Interviewer: The target is methylated-DNA--protein-cysteine methyltransferase from Carnobacterium.

Target sequence: MLINSPIGFLHILEDQQGITNIIFVNEEEALAIKKVTTGPFGKQLALELERYFSGELKKFTVPLSLQVGTPFQQHVWQALQNVPYGSTQSYADIAVAIENPKAVRAIGQANRNNPLPIVIPCHRIIGKNGSMTGYSGASEIGIAKKRYLLALEKNNCVSAR

Starting antibody Fv, with heavy (HC) and light (LC) chains each numbered sequentially: VH: EVQLVQSGAELKKPGESLKISCKASGYSFTSYYIVWVRQMPGEGLEWMGSIYPDDSDTRYSLSFEGRVTFSVDKSTTTAYLQWSSLKVSDSAIYYCARPHGPASFEQGLAPWGQGTLVTVSS VL: DIVMTQSPSSLSASVGDRVTITCRASQSVGRLLNWYQQKPGKAPKVLIYAASILRSGIPSRFSGSGSGSHFTLTISSLQPEDFATYYCQENKVPPSLTFGQGTKVEIK

Predicted complex (target, then binder):
């Protein structure tokens, strides 16, 4: 499944239980993917992403299938799903949430290896002083995507009164 | 263009130290893992480990842990593979490679360096 | 750790032949399986990722299939430039990864 989004093309993978991966691809790679058939979870996620990027959807409901990562990494990714739309938390906040307050560096590494960006909200985790860099990577392109997602959520969260 | 350029071939004796380099260019060096891969003569590809240049977080394959050291120099965008004491069995071609996407291994490793031939003989 | 086993270890084929290579994982890797081609004296090149997705610029005669622990690479009509060694590689636990032992495709 291929999705065009404001932060680039997304290649969506799924299994019989849910969405397994969201992969950023460039335009050339996107052309090669158009022939791939779409399953029911990919179709659901496409609709939810459209509503998310329009500011309408605040919470994803598509089933996820975590097929990658260690048990620790999966625990971190599950905890990330509890970070509210339009909010941010620190890596230390996640360390407390998973009852492992000494694991801040390892949480940053797990956040960097998130197989389901956007849906598992790794973009909502920021550094101790509000830094966009740190444990989640430092690429200019990655930071721009993170800023875009945070700005989208901030601008649409206020209307929830 | 994204490139990985490795240092030249090495001829060494058992017990000598060695440090080979992988110079990265054309992309944000700190945002992508560097992966080291060994290929012994006539054999397959072996993952040695991965390093994340931003914080030097390193994962070694069990087969290579304690036998080699990975490091990076962010100011020169260069990754290093290092032995403290070479063995004849270290004779191989050593590749550096980068995942296609930042923090993403799903699309495989591209680009690769050209490889560094290391020959260890007495 | 995950063990990746390819079959066959080598094969001989003629130009125009259909070639099938299999890769077996010791545990399920879902669809996180890549295929590489390596020619003598050259670095490996990615052919296929996510079990079945063709990398940009790779000829359509290459195809991949499978999920879980059983995967296949197929070359529908072997060309002279396809004589090479082929590797599967899994990505279940990044940044760790494992290659299969390789399959050498030789001219008959």
């Amino acid at each position: 499944m291929l999705i065009n989004s404001p932060i680039g093309f997304l290649h969506i993978l799924e299994d019989q239980q849910g969405i397994t991966n969201i992969i950023f691809v460039n335009e050339e790679e996107a052309l090669a993917i158009k022939k791939v058939t779409t399953g029911p979870f990919g179709k659901q996620l496409a609709l939810e992403l459209e509503r998310y990027f329009s500011g309408e959807l605040k919470k994803f409901t598509v089933p996820l299938s975590l097929q990658v990562g260690t048990p620790f990494q999966q625990h971190v990714w599950q905890a990330l799903q509890n970070v509210p739309y339009g909010s941010t938390q620190s890596y230390a906040d996640i360390a407390v949430a998973i009852e492992n307050p000494k694991a801040v560096r390892a949480i940053g590494q797990a956040n960097r290896n998130n197989p389901l960006p956007i849906v598992i909200p790794c973009h909502r985790i920021i550094g101790k002083n509000g830094s966009m860099t740190g444990y989640s990577g430092a690429s200019e392109i990655g930071i721009a995507k993170k800023r875009y997602l945070l700005a989208l959520e901030k601008n649409n969260c206020v209307s929830a009164r | 263009e994204v490139q990985l350029v490795q240092s030249g071939a090495e001829l060494k004796k058992p017990g000598e130290s060695l440090k080979i380099s992988c110079k990265a260019s054309g992309y944000s060096f700190t945002s992508y893992y560097i992966v080291w891969v060994r290929q012994m003569p006539g054999e397959g590809l072996e993952w040695m480990g991965s390093i994340y240049p931003d914080d030097s977080d390193t994962r070694y394959s069990l087969s290579f842990e304690g036998r080699v050291t990975f490091s990076v120099d962010k100011s020169t965008t260069t990754a290093y593979l290092q032995w403290s004491s070479l063995k004849v069995s270290d004779s191989a071609i050593y590749y550096c490679a980068r995942p296609h996407g930042p923090a993403s291994f799903e699309q495989g490793l591209a680009p690769w360096g050209q490889g560094t031939l290391v020959t260890v003989s007495s | 750790d995950i063990v990746m086993t390819q079959s066959p270890s080598s094969l001989s084929a003629s130009v125009g032949d259909r070639v099938t290579i299999t890769c077996r994982a010791s545990q399920s890797v879902g669809r996180l399986l890549n295929w590489y081609q390596q020619k003598p004296g050259k670095a490996p090149k990615v052919l296929i990722y996510a079990a079945s997705i063709l990398r940009s610029g790779i000829p359509s005669r290459f195809s991949g299939s499978g999920s879980g622990s059983h995967f296949t690479l197929t070359i529908s009509s072997l060309q002279p430039e396809d004589f090479a060694t082929y590797y599967c590689q899994e990505n279940k636990v990044p940044p760790s990864l494992t290659f299969g032992q390789g399959t050498k495709v030789e001219i008959k």

All structures here are modeled, and every effect on binding is a prediction rather than a measurement.

The first design is HC E106L, at a CDR-H3 glutamate resting against target I23. Does it improve complementarity at the interface?

Designer: No, predicted binding worsens sharply. The antibody can no longer be placed reliably on the target. Leucine might seem a natural partner for isoleucine, but the glutamate's charge or polarity probably supplies something beyond packing.

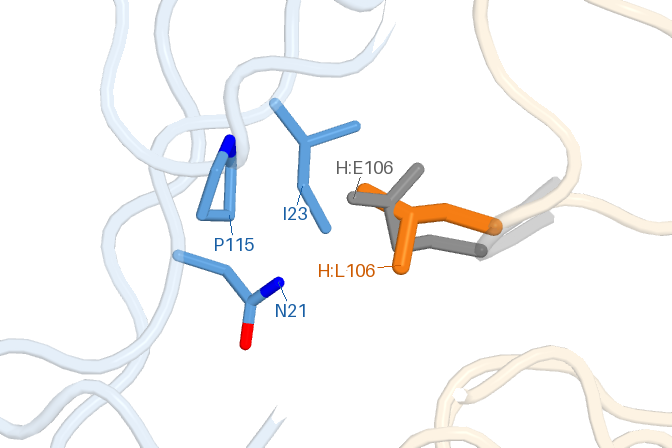
HC E106L beside target N21, I23 and P115, with the old side chain gray, the new one orange and target residues blue. The close-ups each come from a single predicted structure, whose polar contacts are dashed; some don't hold up in repeat predictions, and the text doesn't count them.

Interviewer: HC H100, in CDR-H3, touches and hydrogen-bonds to target E29. Is HC H100M beneficial, detrimental or neutral?

Designer: Beneficial in the prediction, so it becomes the incumbent. Methionine still lies against E29, which gains a hydrogen bond from the LC S56 backbone, while HC D55 loses its salt bridge to target R105. Packing may be enough here, with the polar contact supplied elsewhere.

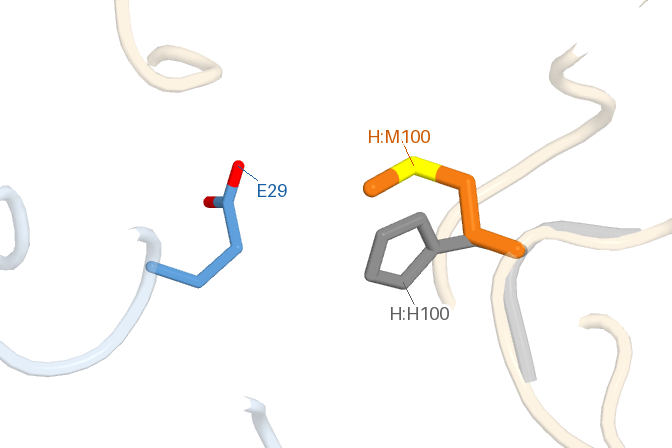
HC H100M beside target E29.

Interviewer: LC K92, in CDR-L3, leans on target V68 and forms a backbone-to-backbone hydrogen bond with target G69. What happens with LC K92Y?

Designer: Binding is expected to deteriorate greatly. No dependable pose emerges. Tyrosine has the same backbone groups, but its ring may not fit where the two main chains meet.

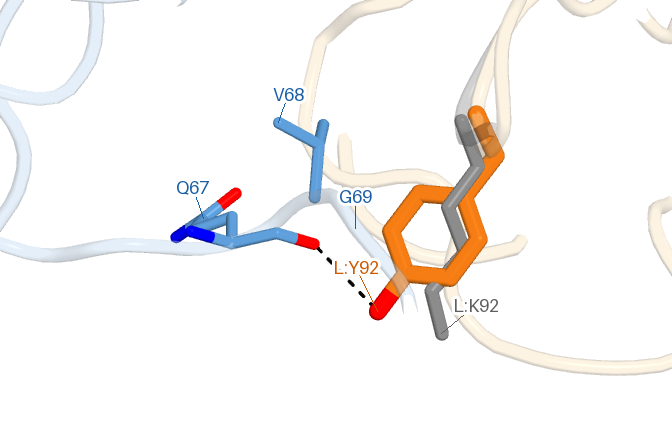
LC K92Y near target Q67, V68 and G69.

Interviewer: In that same loop, LC P94 sits against target N113, and its backbone hydrogen-bonds to target Q73 and N113. Does LC P94L improve the fit?

Designer: No, computed binding is far worse. The complex becomes uncertain. Proline restricts the backbone, so it may hold the loop in the shape these contacts require.

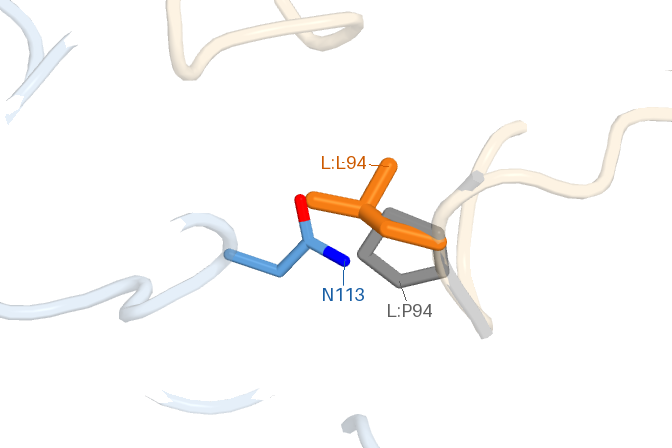
LC P94L next to target N113.

Interviewer: HC D57, in CDR-H2, forms a salt bridge with target R112. How would you label HC D57H?

Designer: Strongly detrimental, by prediction. There is no trustworthy placement to inspect. Histidine is larger and mostly neutral, so it probably cannot replace a carboxylate facing arginine.

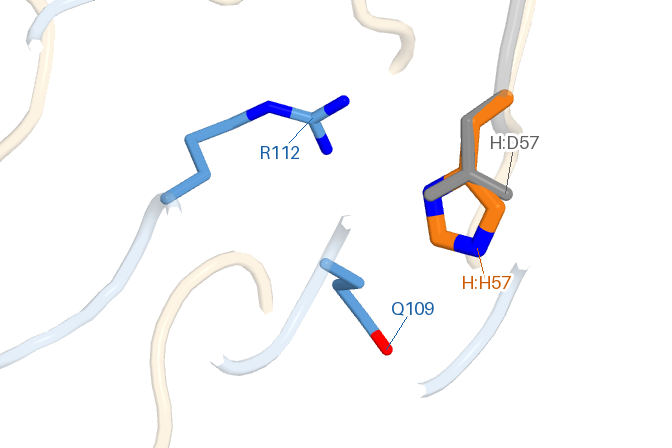
HC D57H, overlaid on the earlier design's pose, with target Q109 and R112.

Interviewer: Back in CDR-H3, HC Q107 contacts target I23. What happens when the binder carries HC Q107L?

Designer: Predicted binding improves, and this mutation joins HC H100M in the incumbent. Leucine stays against I23 as the pose shifts. HC E106 gains a hydrogen bond to target N21, and HC D57 touches and hydrogen-bonds to target Q109. Meanwhile HC S31 leaves target S139, and LC I53 leaves target H11. A compact nonpolar side chain likely suits I23, though the shift may contribute too.

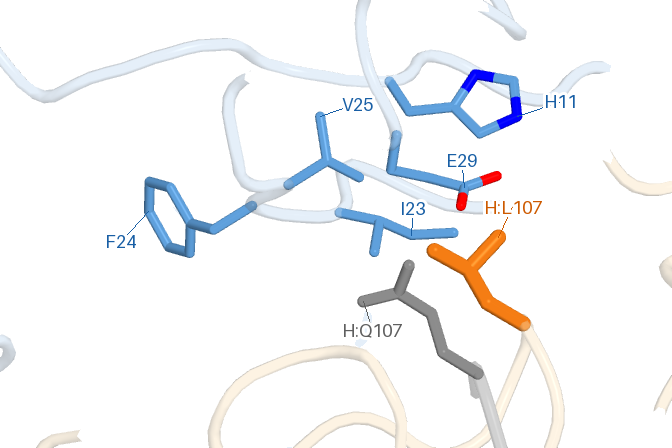
HC Q107L among target H11, I23, F24, V25 and E29.

Interviewer: HC E106 now lies against target N21 and I23, hydrogen-bonding to N21. Does HC E106N improve complementarity?

Designer: No, modeled binding worsens. Asparagine keeps the I23 contact but loses N21, and LC R31 loses a hydrogen bond to the target E14 backbone. Together with the leucine result, this suggests the site prefers glutamate's combination of reach and charge.

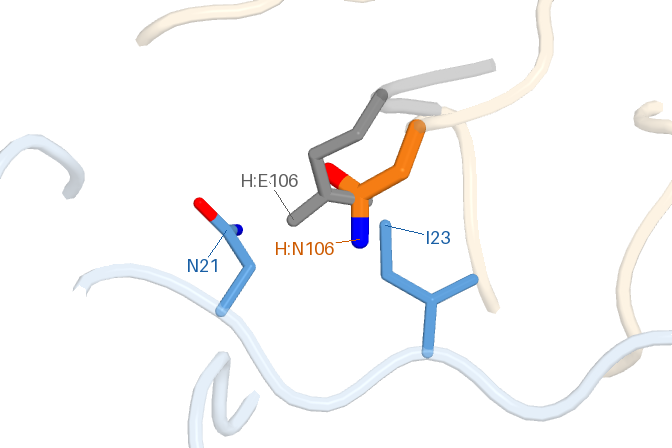
HC E106N with target N21 and I23.

Interviewer: LC G30, in CDR-L1, has no consistent contact with the target. Which label fits LC G30S?

Designer: Neutral in the prediction, so the incumbent stays. Serine meets target Q67, and LC K92 gains a hydrogen bond to that residue's backbone. These added contacts bring no evident benefit, and they don't reveal why.

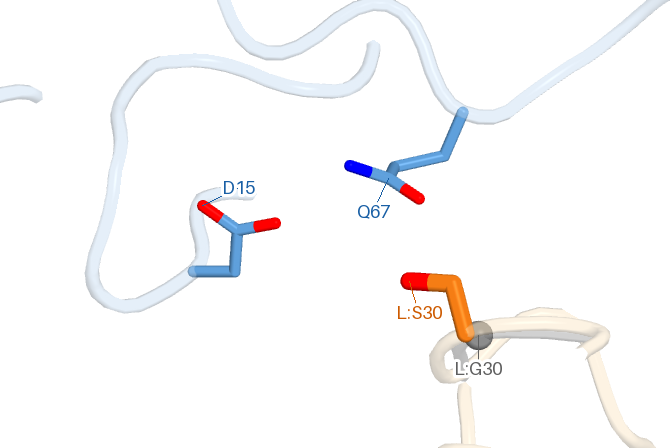
LC G30S near target D15 and Q67.

Interviewer: HC L107 rests on target I23. What does HC L107Y do to binding?

Designer: It deteriorates steeply in the prediction. The antibody finds no convincing pose. Since both glutamine and leucine are accommodated, tyrosine's rigid ring is probably too large for the space.

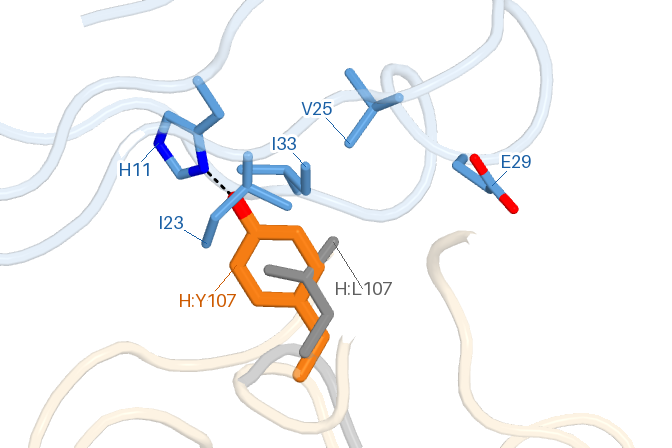
HC L107Y among target H11, I23, V25, E29 and I33.

Interviewer: LC I53, in CDR-L2, now touches target V36. Does LC I53N make a better interface?

Designer: No, predicted binding is essentially unchanged, and isoleucine stays. Asparagine only grazes target L13 and V36, and the bond from LC R31 to the target E14 backbone disappears. Neither that bond nor this nonpolar contact seems decisive.

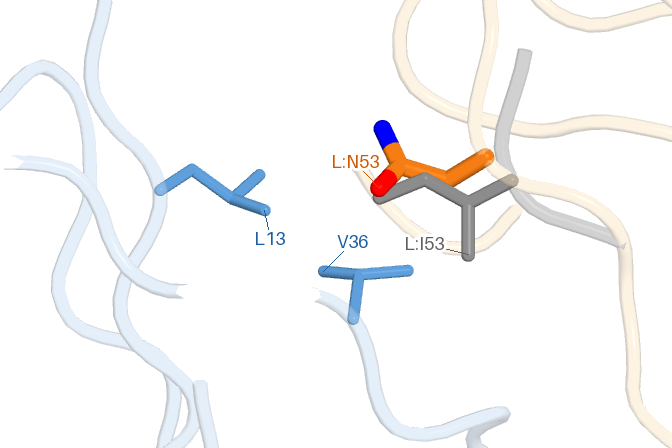
LC I53N beside target L13 and V36.

Interviewer: HC Y52, in CDR-H2, lies against target R112. Is HC Y52D beneficial, detrimental or neutral?

Designer: Highly detrimental to computed binding. Aspartate does form a salt bridge with R112, but the ring's packing is gone, and HC E106 stops packing against target N21. With acidic residues already nearby in CDR-H2, covering the arginine may be worth more than adding another charge.

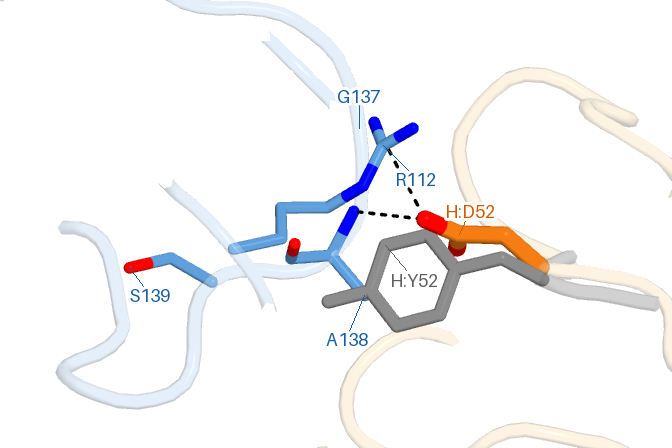
HC Y52D with target R112, G137, A138 and S139.

Interviewer: LC R31, in CDR-L1, hydrogen-bonds to the target E14 backbone. What happens with LC R31H?

Designer: Binding is expected to improve, and the mutation is carried into the incumbent. Histidine settles against target T20 and hydrogen-bonds to it, while HC M100 loses contact with target E29. The compact ring probably helps by combining packing and a polar bond at one site.

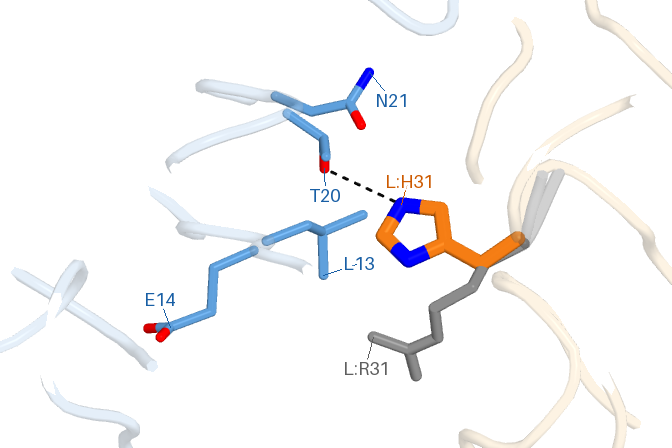
LC R31H among target L13, E14, T20 and N21.

Interviewer: With that histidine next door, LC G30 just brushes target Q67. Does LC G30S improve complementarity in this setting?

Designer: No, modeled binding stays about level, so glycine remains. Serine again rests on Q67, and LC K92 again bonds to the Q67 backbone. The position appears to accept either small residue.

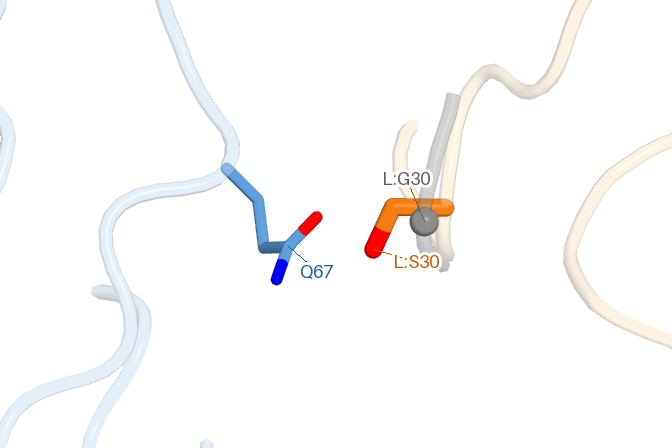
LC G30S next to target Q67.

Interviewer: HC Y52 still lies against target R112. What label does HC Y52M get?

Designer: Neutral, as predicted, and the incumbent keeps tyrosine. Methionine preserves the packing on R112. HC D54 gains a salt bridge to R112 and a hydrogen bond to the target A138 backbone, and HC R98 pairs with target E29. Set beside the aspartate result, this suggests the position needs a sizable packing surface, which need not be aromatic.

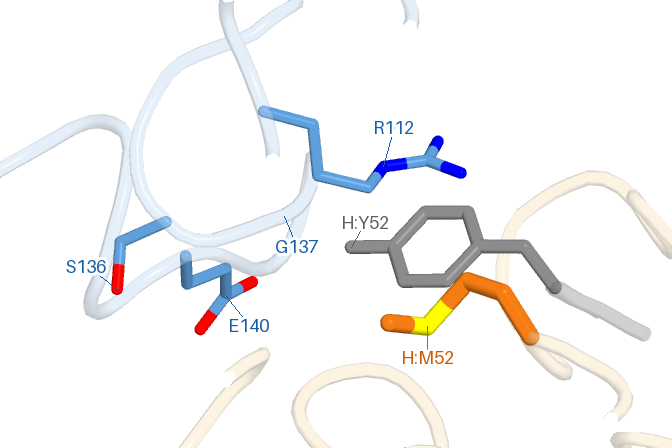
HC Y52M near target R112, S136, G137 and E140.

Interviewer: In the incumbent, HC D54 of CDR-H2 makes no lasting target contact. What happens with HC D54P?

Designer: Predicted binding stays level, and the mutation is not kept. Proline skims target A138 and S139, and HC Y33 gains a hydrogen bond to target R112. This aspartate's charge is probably dispensable.

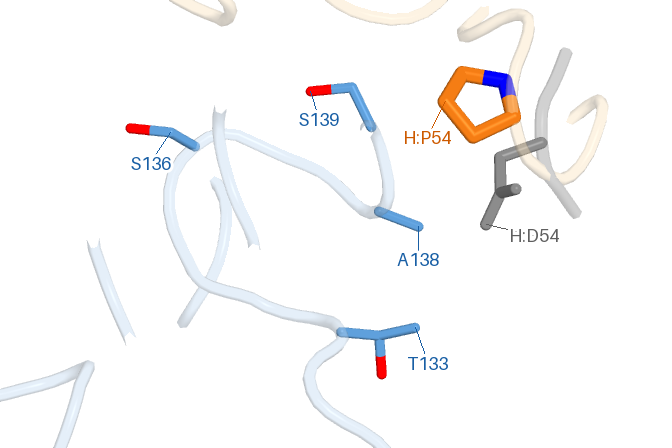
HC D54P near target T133, S136, A138 and S139.

Interviewer: Which design is best overall?

Designer: The one carrying HC H100M + HC Q107L + LC R31H. Its predicted binding is far better than that of the starting antibody, and its interface is modeled with confidence.

Final sequence: VH: EVQLVQSGAELKKPGESLKISCKASGYSFTSYYIVWVRQMPGEGLEWMGSIYPDDSDTRYSLSFEGRVTFSVDKSTTTAYLQWSSLKVSDSAIYYCARPMGPASFELGLAPWGQGTLVTVSS VL: DIVMTQSPSSLSASVGDRVTITCRASQSVGHLLNWYQQKPGKAPKVLIYAASILRSGIPSRFSGSGSGSHFTLTISSLQPEDFATYYCQENKVPPSLTFGQGTKVEIK

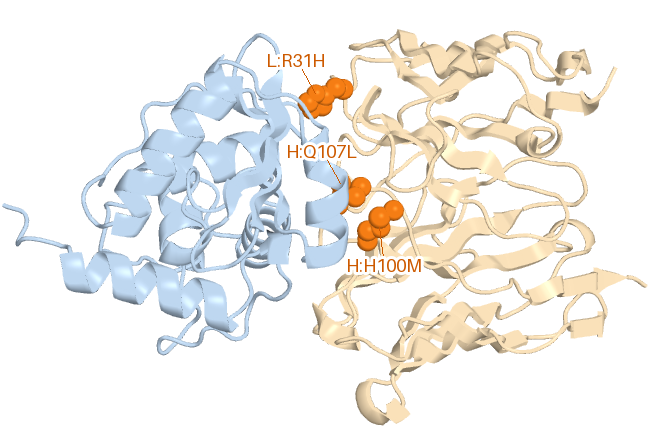
The whole final complex, with the target pale blue, the binder pale orange and side chains that differ from the start as orange spheres.

Interviewer: So what does this target want from a binder?

Designer: Around target R112, the predictions favor both charge and packing: aspartates at HC 55 and 57, tyrosine or methionine at HC 52, and HC Y33, which also hydrogen-bonds to target N113.

Along the target strand bearing T20, N21 and I23, they favor histidine at LC 31, a long acidic glutamate at HC 106 and a compact nonpolar leucine at HC 107. Methionine is preferred to histidine at HC 100, although the final contacts don't explain why.

In CDR-L3, they favor keeping LC K92, whose backbone pairs with target G69, and LC P94 against target V68 and N113. LC 30, LC 53 and HC 54 tolerate the substitutions tried, without gain.

The predictions argue against tyrosine's bulk at HC 107 or LC 92, replacing the LC 94 proline with leucine, removing the acid at HC 57 or HC 106, and trading the packing at HC 52 for another negative charge.